Target, a helix-turn-helix domain-containing protein from Chloroflexota: MATTDSKLLGISKAAKILGVHPLTLRSWAEKGYIPHYKTPGGHRRFKEGDLRAFLAEMNQDGAAPTPESLAHQAIQREINAPSARKAMMAQPVRQMEISRDQRDRMRSTGQEMLELAIQYTANKSAENALEQARAIGRTYGVFSRRNGLSLSETVATFNFFRDTIVEAILDPAANITGLDASTPQVYHRLNHFFNDVLLTAVQAAEEK

Starting design, a three-helix minibinder of 77 residues: MTEIEKLQQEIGSSLVKLRAKAFSLPPEDREKLGKQVEALLDDSILFLYEKAGSNEKDIESVNSFAKVMKIFFAMIF

Computed backbone of the complex, before any changes:
Amino acid sequence: MATTDSKLLGISKAAKILGVHPLTLRSWAEKGYIPHYKTPGGHRRFKEGDLRAFLAEMNQDGAAPTPESLAHQAIQREINAPSARKAMMAQPVRQMEISRDQRDRMRSTGQEMLELAIQYTANKSAENALEQARAIGRTYGVFSRRNGLSLSETVATFNFFRDTIVEAILDPAANITGLDASTPQVYHRLNHFFNDVLLTAVQAAEEK
Amino acid sequence: MTEIEKLQQEIGSSLVKLRAKAFSLPPEDREKLGKQVEALLDDSILFLYEKAGSNEKDIESVNSFAKVMKIFFAMIF
Repeated sequence: MATTDSKLLGISKAAKILGVHPLTLRSWAEKGYIPHYKTPGGHRRFKEGDLRAFLAEMNQDGAAPTPESLAHQAIQREINAPSARKAMMAQPVRQMEISRDQRDRMRSTGQEMLELAIQYTANKSAENALEQARAIGRTYGVFSRRNGLSLSETVATFNFFRDTIVEAILDPAANITGLDASTPQVYHRLNHFFNDVLLTAVQAAEEK
Repeated sequence: MTEIEKLQQEIGSSLVKLRAKAFSLPPEDREKLGKQVEALLDDSILFLYEKAGSNEKDIESVNSFAKVMKIFFAMIF
């Protein structure tokens, strides 16, 4: 049996097979979305079979992969690695227990923060929106200290949440604000809003 | 940056992007997505513990990341 499906391709040829720019493929490979191998000289190589499998996944919907589908695939590949399967069976899961009621309250609070960010960005009752957001920030800061988060963990959690809201508001396809997301005022107001709330949360987390 | 730190950044960034792109989903569809993503996140955290092995610094890093991700996930799903 010939093993032509084990042929290794350089980034330019691999990118042509996928129909993307070589820099796009490099980014996907760096992010772990597609399997690759490095030569001793540091050059990326791709198996033709892996490219064909990836292309087949891309074409299931008749569209280019979304960040969400790429994230799912990357996570799934890491989970399905043989060593990961063994570890999952051998080690207890280390997870913080959050009750359904706490999860519902946290989700509701997260949705409230999104709505306040939209109000502030639209300059609709903006001072009131920011004060309410500060109150949420203080509650989060107290919560994080009570649950033993370090300041770096408190900030990291806040920043993941901030990035989610900012990305959603600035996505012109989503248009959740009704505002022109390309306006520099929108960007500057979002930064001011979240920087203020973050400072408030950190101050609350530091209090004795 | 260590391999574990790179994986942590990819998991976090992917969750951010997935939630932002799914923002307009109806509540029922968002809840279904959340259950699927939570299972994948839990499995990814287990995988990170496997990568850490017995390395105390890496285990501490994964413990911290798991706390952050659990709270973040609860805020957005």

The site is mostly helical. The binder's third helix lies along a largely hydrophobic target surface that includes Met96, Met106, Phe143, Thr157, Phe160 and Phe161, with a salt bridge from binder Lys67 to target Glu153. Its first helix covers the target's Thr164, Glu167 and Ala168, while its second makes sparse contact. All structures and changes in binding described here are computed by a model, not measured.

Trial 1, Y49D, gives a predicted loss. On the binder's second helix, Tyr49 only grazes target Gln91 and Arg94, and the aspartate just brushes Pro92. The binder resettles and its Met75 leaves target Thr157, so the cost may arise away from the replacement itself.

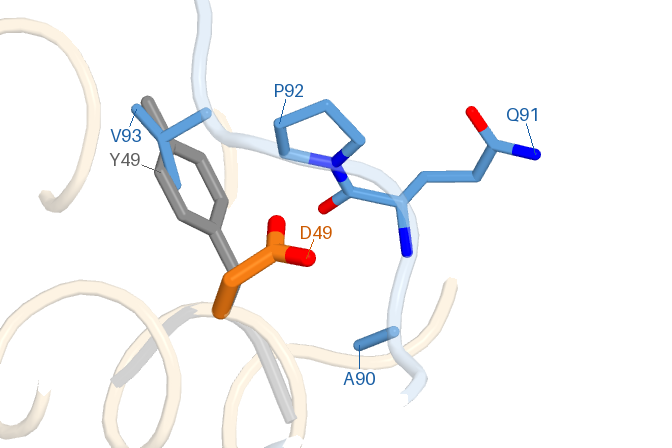
Y49D near target Gln91 and Pro92, with the old binder laid onto the new pose, the old side chain gray, the new one orange and target residues blue. These views use one predicted model apiece and draw its polar contacts as dashes; a bond that most other predictions lack is treated as absent in the text.

In trial 2, F72K is predicted to destabilize the complex greatly. Binder Phe72, on the third helix, rests against target Phe160 and Phe161. Lysine keeps Phe160 and reaches Thr157 but gives up Phe161, and binder Val16 and Ala20 lose contacts as the pose moves. A charge is probably costly beside these aromatic rings.

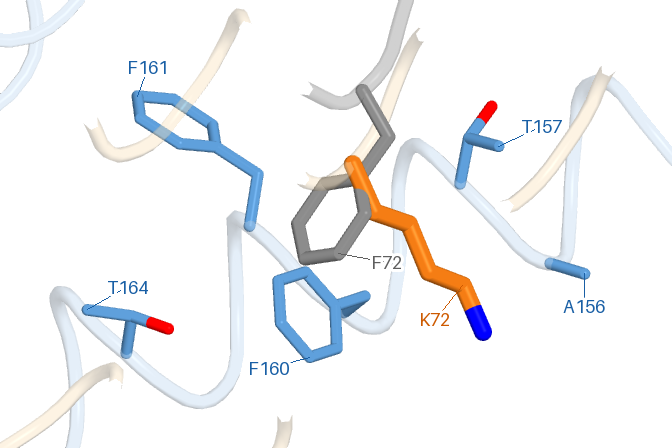
F72K with target Thr157, Phe160 and Phe161.

Trial 3, S14G/R19K/F47Q/I76V, brings a predicted loss. Binder Arg19 and Phe47 lie against target Thr164 and Ala84 respectively, whereas their replacements hardly touch the target. Val76 gains firmer contact with target Phe161, but binder Met75 slips off Thr157. Position 14 has no stable contact either way, though glycine could loosen the first helix. No single cause can be separated out.

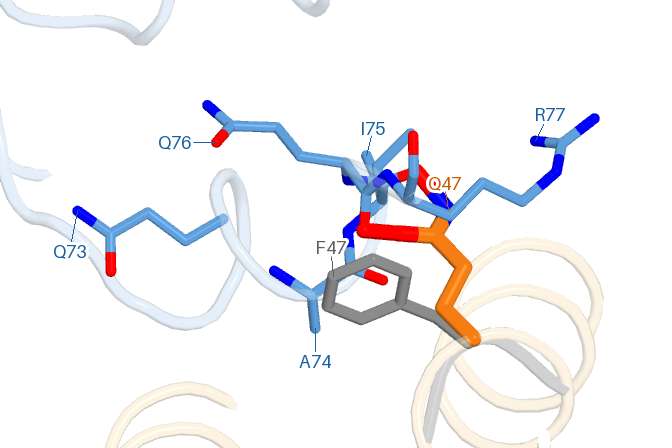
F47Q beside the target stretch from Gln73 to Arg77, with the old binder laid onto the new pose.

Trial 4, E10A/S44P/K70L, is predicted to destabilize the complex. Binder position 70 trades target Gln95 for Met96, a reasonable partner for leucine, while positions 10 and 44 have little contact to lose. Proline may disrupt the binder's second helix, and its Met75 again parts from target Thr157.

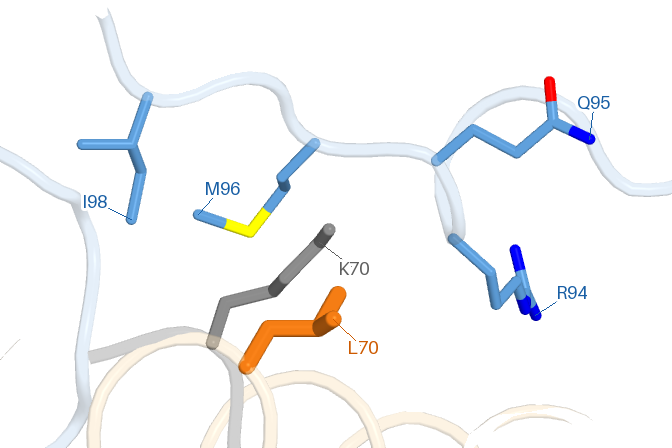
K70L with target Gln95 and Met96.

For trial 5, F72L, the predicted loss is large. The model cannot place this binder reliably, so there are no new contacts to read. Leucine is hydrophobic too, which suggests that in this background the fit against target Phe160 and Phe161 depends on shape as well as on the absence of charge.

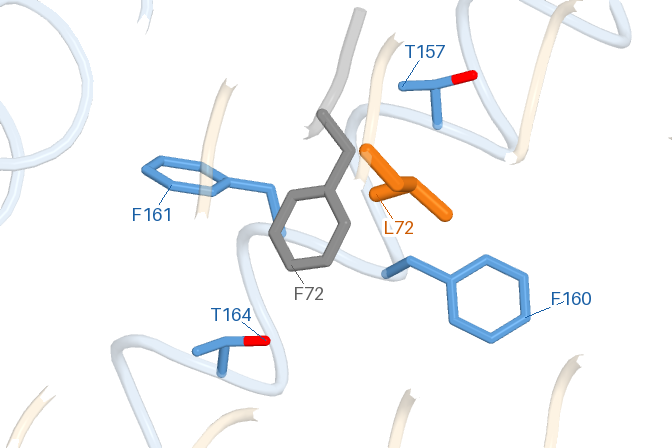
F72L with target Phe160 and Phe161.

Trial 6, G12N/V37A/M75E, is predicted to destabilize the complex severely, and yields no dependable pose. Binder Gly12 and Val37 are marginal to the starting interface, whereas Met75 sits among target Met106, Tyr140, Thr157 and Phe161. Burying a carboxylate there is the likeliest problem, although that replacement is not tested alone.

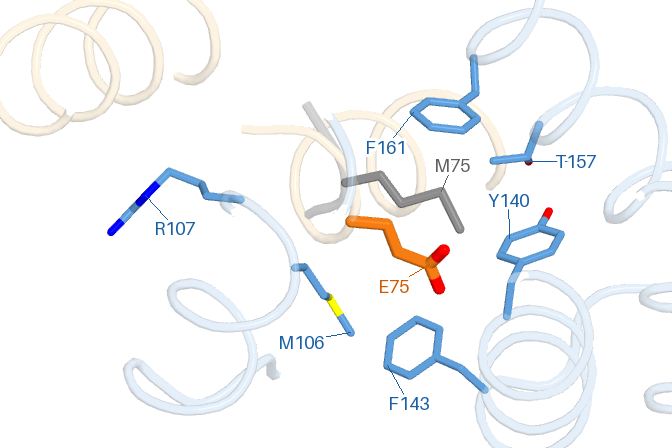
M75E with target Met106, Tyr140, Thr157 and Phe161.

Trial 7, A74Y, produces a predicted gain. Near the end of the binder's third helix, alanine reaches only target Met106. Tyrosine keeps that contact, extends to Ile98 and Arg103, and forms a backbone-to-backbone hydrogen bond with Arg107 as the binder adjusts. The ring probably covers surface that a methyl group leaves open. This becomes the best design so far, and Tyr74 is carried forward.

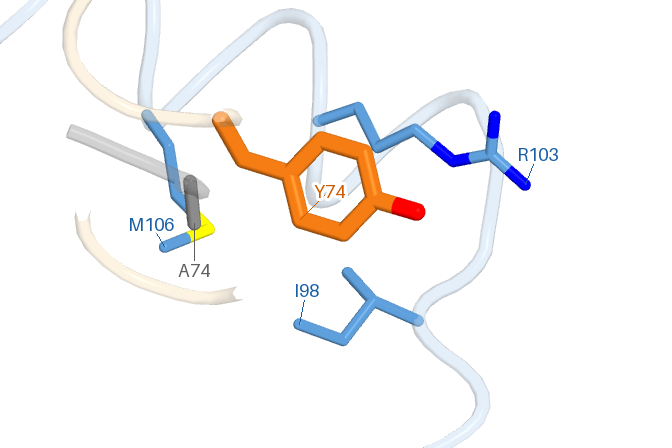
A74Y with target Ile98, Arg103 and Met106.

Trial 8, P26D/S44N/I71M/F72A, results in a predicted loss. Binder Met71 keeps most of isoleucine's hydrophobic partners but exchanges target Thr157 for Ser144. Ala72 retains only faint contact with target Thr157 and Phe160, where phenylalanine meets Phe160, Phe161 and Thr164. Binder Asp26 stays clear and Asn44 skims target Arg77. The first helix also loses contacts with target Thr164, so thinner packing in this area may outweigh the new polar interactions elsewhere.

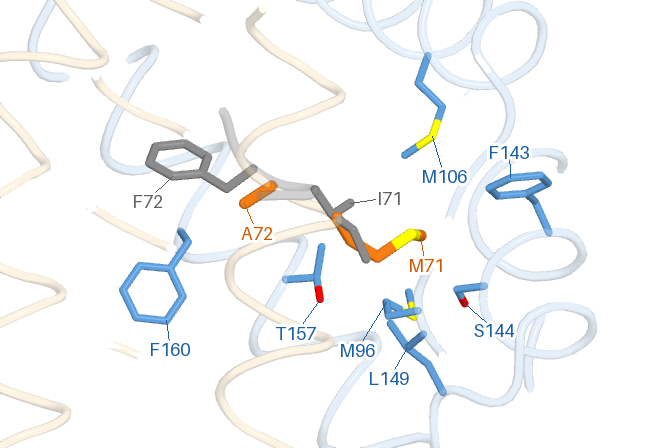
I71M and F72A with target Met96, Phe143, Ser144, Thr157 and Phe160.

With trial 9, F23L/L40A/Y74F, comes a large predicted loss. Binder Phe23, on the first helix, spans target Leu114, Ala168 and Ile176, but leucine scarcely reaches Ala168. Ala40 gives up target His72. Phe74 keeps tyrosine's side-chain partners, though the backbone hydrogen bond disappears; since that bond does not use the hydroxyl, repositioning is the likely cause. The contacts point most toward position 23, without isolating it.

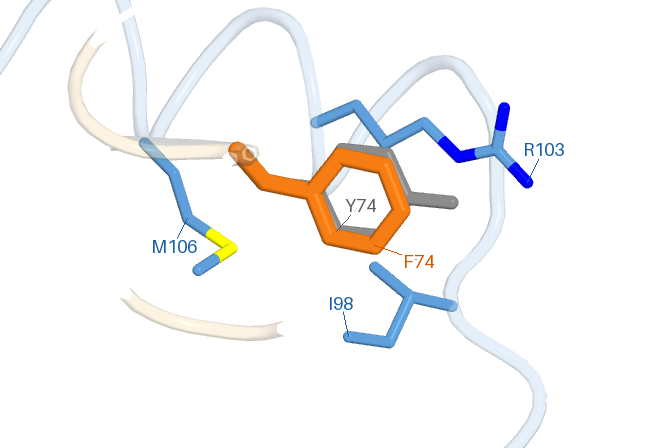
Y74F with target Ile98, Arg103 and Met106.

Trial 10, E10Q/R19F/K70Y/I71M, is predicted to stabilize the complex. Binder Tyr70 rests on target Val93, which lysine only grazes. Met71 loses target Met96 but keeps the other partners, Phe19 touches Thr164 more lightly than arginine, and Gln10 makes no lasting contact. In the adjusted pose, binder Phe23 exchanges target Ile176 for Thr164 and Ile165, and binder Arg30 hydrogen-bonds to Gln111. Added nonpolar contact may explain the result, but credit belongs to the set, and all four replacements are carried forward.

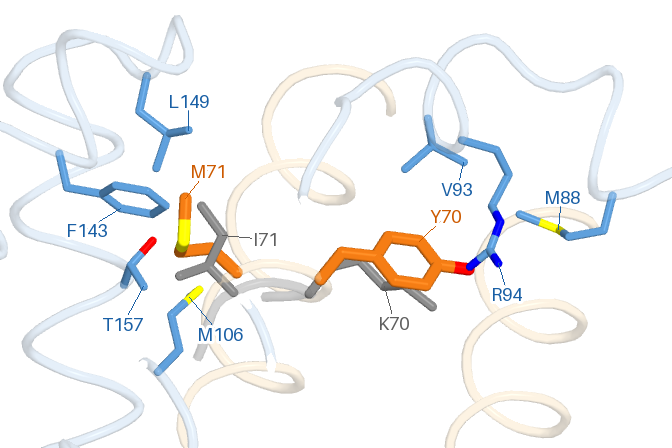
I71M and K70Y with target Val93, Met106, Phe143, Leu149 and Thr157.

Trial 11, F47N/Y49R/A66H, leaves predicted binding essentially unchanged. Binder Asn47 gains a hydrogen bond to target Lys86, Arg49 loses tyrosine's contact with Gln91, and His66 meets Gln95 where alanine meets Val93. A salt bridge from binder Asp42 to target Arg94 also goes. These exchanges appear to cancel, and none is kept.

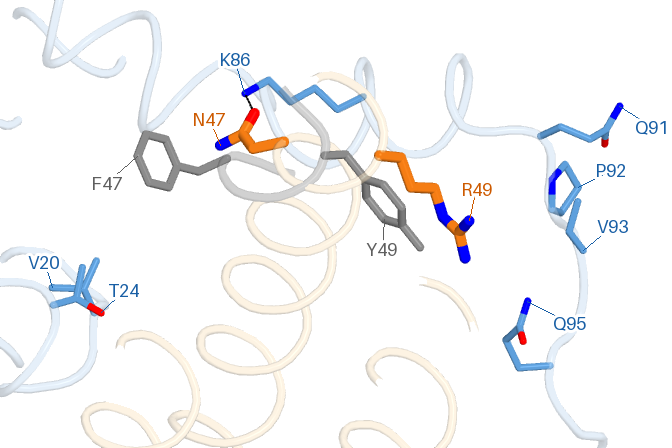
F47N and Y49R with target Lys86, Gln91 and Gln95.

Trial 12, Q36I/V37I/V68Y/M71W, is predicted to destabilize the complex strongly. Neither new isoleucine engages the target. Binder Tyr68 retains valine's partners and adds a hydrogen bond involving the backbone with target Thr157, while Trp71 spreads to target Met96, Ile98, Tyr140, Ser144 and Asn147. The wider contact does not explain the loss; two bulky rings may crowd the third helix's seat.

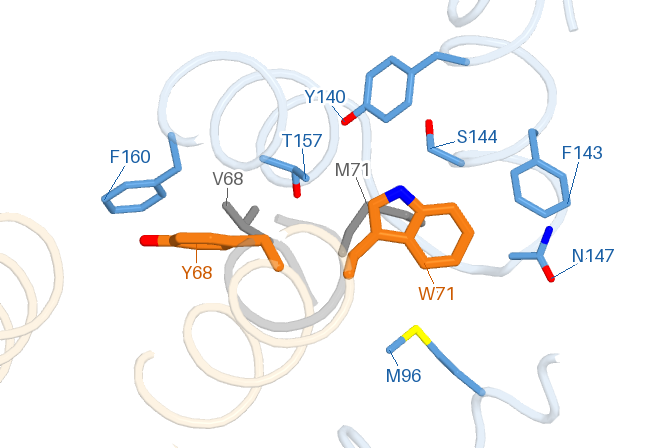
M71W and V68Y with target Met96, Tyr140, Phe143, Thr157 and Phe160.

In trial 13, K21N/A39E/L40Y/D43R makes no appreciable predicted difference. Binder Asn21 and Glu39 stay off the target. Leu40 and Asp43 touch target Tyr33 and Lys31, whereas Tyr40 brushes His72, Ile75 and Gln76, and Arg43 lies against Ile79. The second helix seems able to change partners at little cost. The best design so far stands.

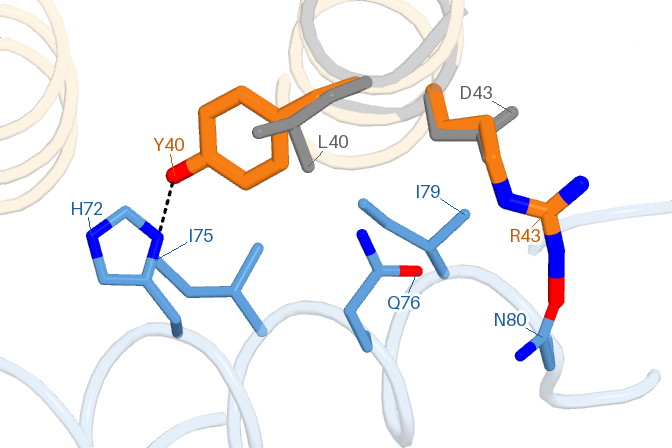
L40Y and D43R near target His72, Ile75, Gln76 and Ile79, with the old binder laid onto the new pose.

Trial 14, S14N/M71T/F72L/Y74S, is predicted to be roughly neutral and is not carried forward. Binder Thr71 keeps only target Thr157, and Ser74 only Met106. Asn14 swaps a hydrogen bond to the backbone of target Met58 for contact with Ala71 and Ile75. Leu72 holds both Phe160 and Phe161, so the outcome of F72L alone evidently depends on its background. New contacts from binder Phe65 and Ile76, to target Phe160 and Thr164 respectively, may compensate for the smaller side chains.

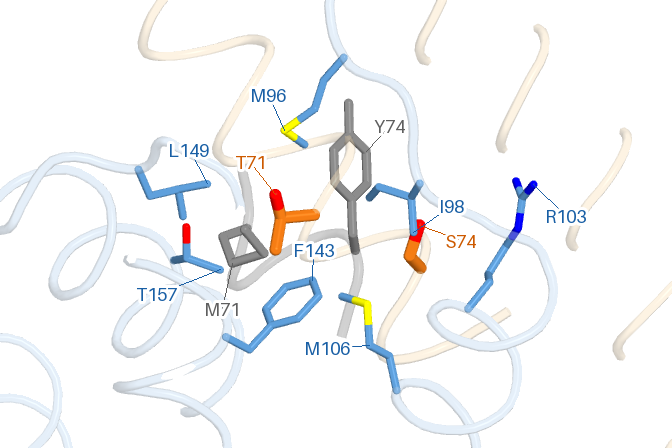
M71T and Y74S with target Ile98, Arg103, Met106, Phe143 and Thr157.

Trial 15, M71L/F72A/I76V, delivers a predicted gain, and all three replacements are kept. Binder Leu71 meets target Met96 and Leu149, releasing Met106, Phe143 and Thr157. Ala72 touches only Phe160, and Val76 preserves contact with Phe161. The pose holds, while binder Phe19 closes onto target Phe160 and Thr164. Its ring may take over from Phe72, which could explain why alanine is accommodated here but accompanies a loss in trial 8, where position 19 is arginine. That pairing is not tested separately.

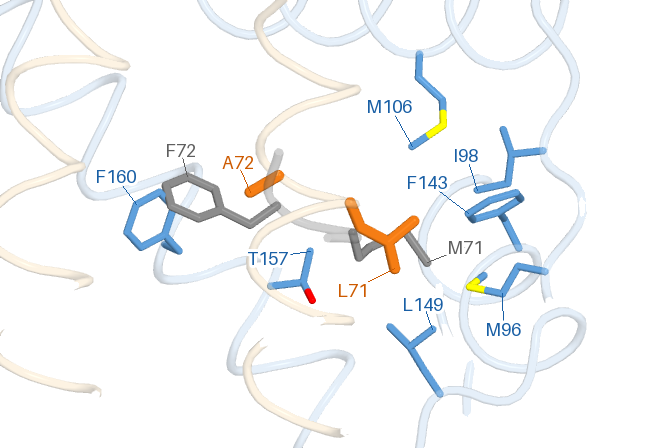
M71L and F72A with target Met96, Leu149 and Phe160.

The best design overall carries E10Q/R19F/K70Y/I71L/F72A/A74Y/I76V, with a confidently modelled interface and a large predicted gain over the start: MTEIEKLQQQIGSSLVKLFAKAFSLPPEDREKLGKQVEALLDDSILFLYEKAGSNEKDIESVNSFAKVMYLAFYMVF

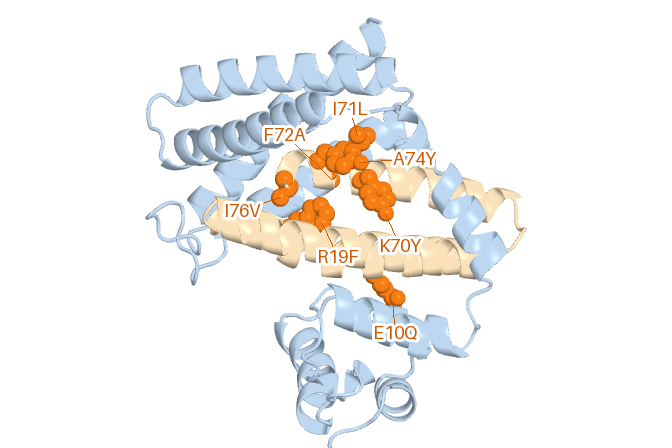
The whole final complex, with the target pale blue, the binder pale orange and side chains that differ from the start as orange spheres.

The predictions favor a binder whose third helix presents a mainly hydrophobic face of moderate bulk. They support methionine at 75, among target Met106, Tyr140, Thr157 and Phe161, with valine at 68 and leucine at 71. Tyrosine at 74, against target Ile98, Arg103 and Met106, is the only individually demonstrated predicted gain, though serine is tolerated in one combination. Tyrosine at 70 covers target Val93. Binder Ser64 and Lys67 retain their polar bonds to target Glu153, but are never varied.

On the first helix, the predictions favor phenylalanine at 23, over target Leu114 and Ala168. Target Phe160 appears best served by an aromatic neighbor, supplied from binder position 72 at the start and from 19 at the end, so those positions are best chosen together. The second helix looks more tolerant in its contacts. The choices to avoid, mostly inferred from combined replacements, are charge at 72 or 75, shrinking 72 or 23 without compensation, large rings at both 68 and 71, aspartate at 49, and proline within the second helix.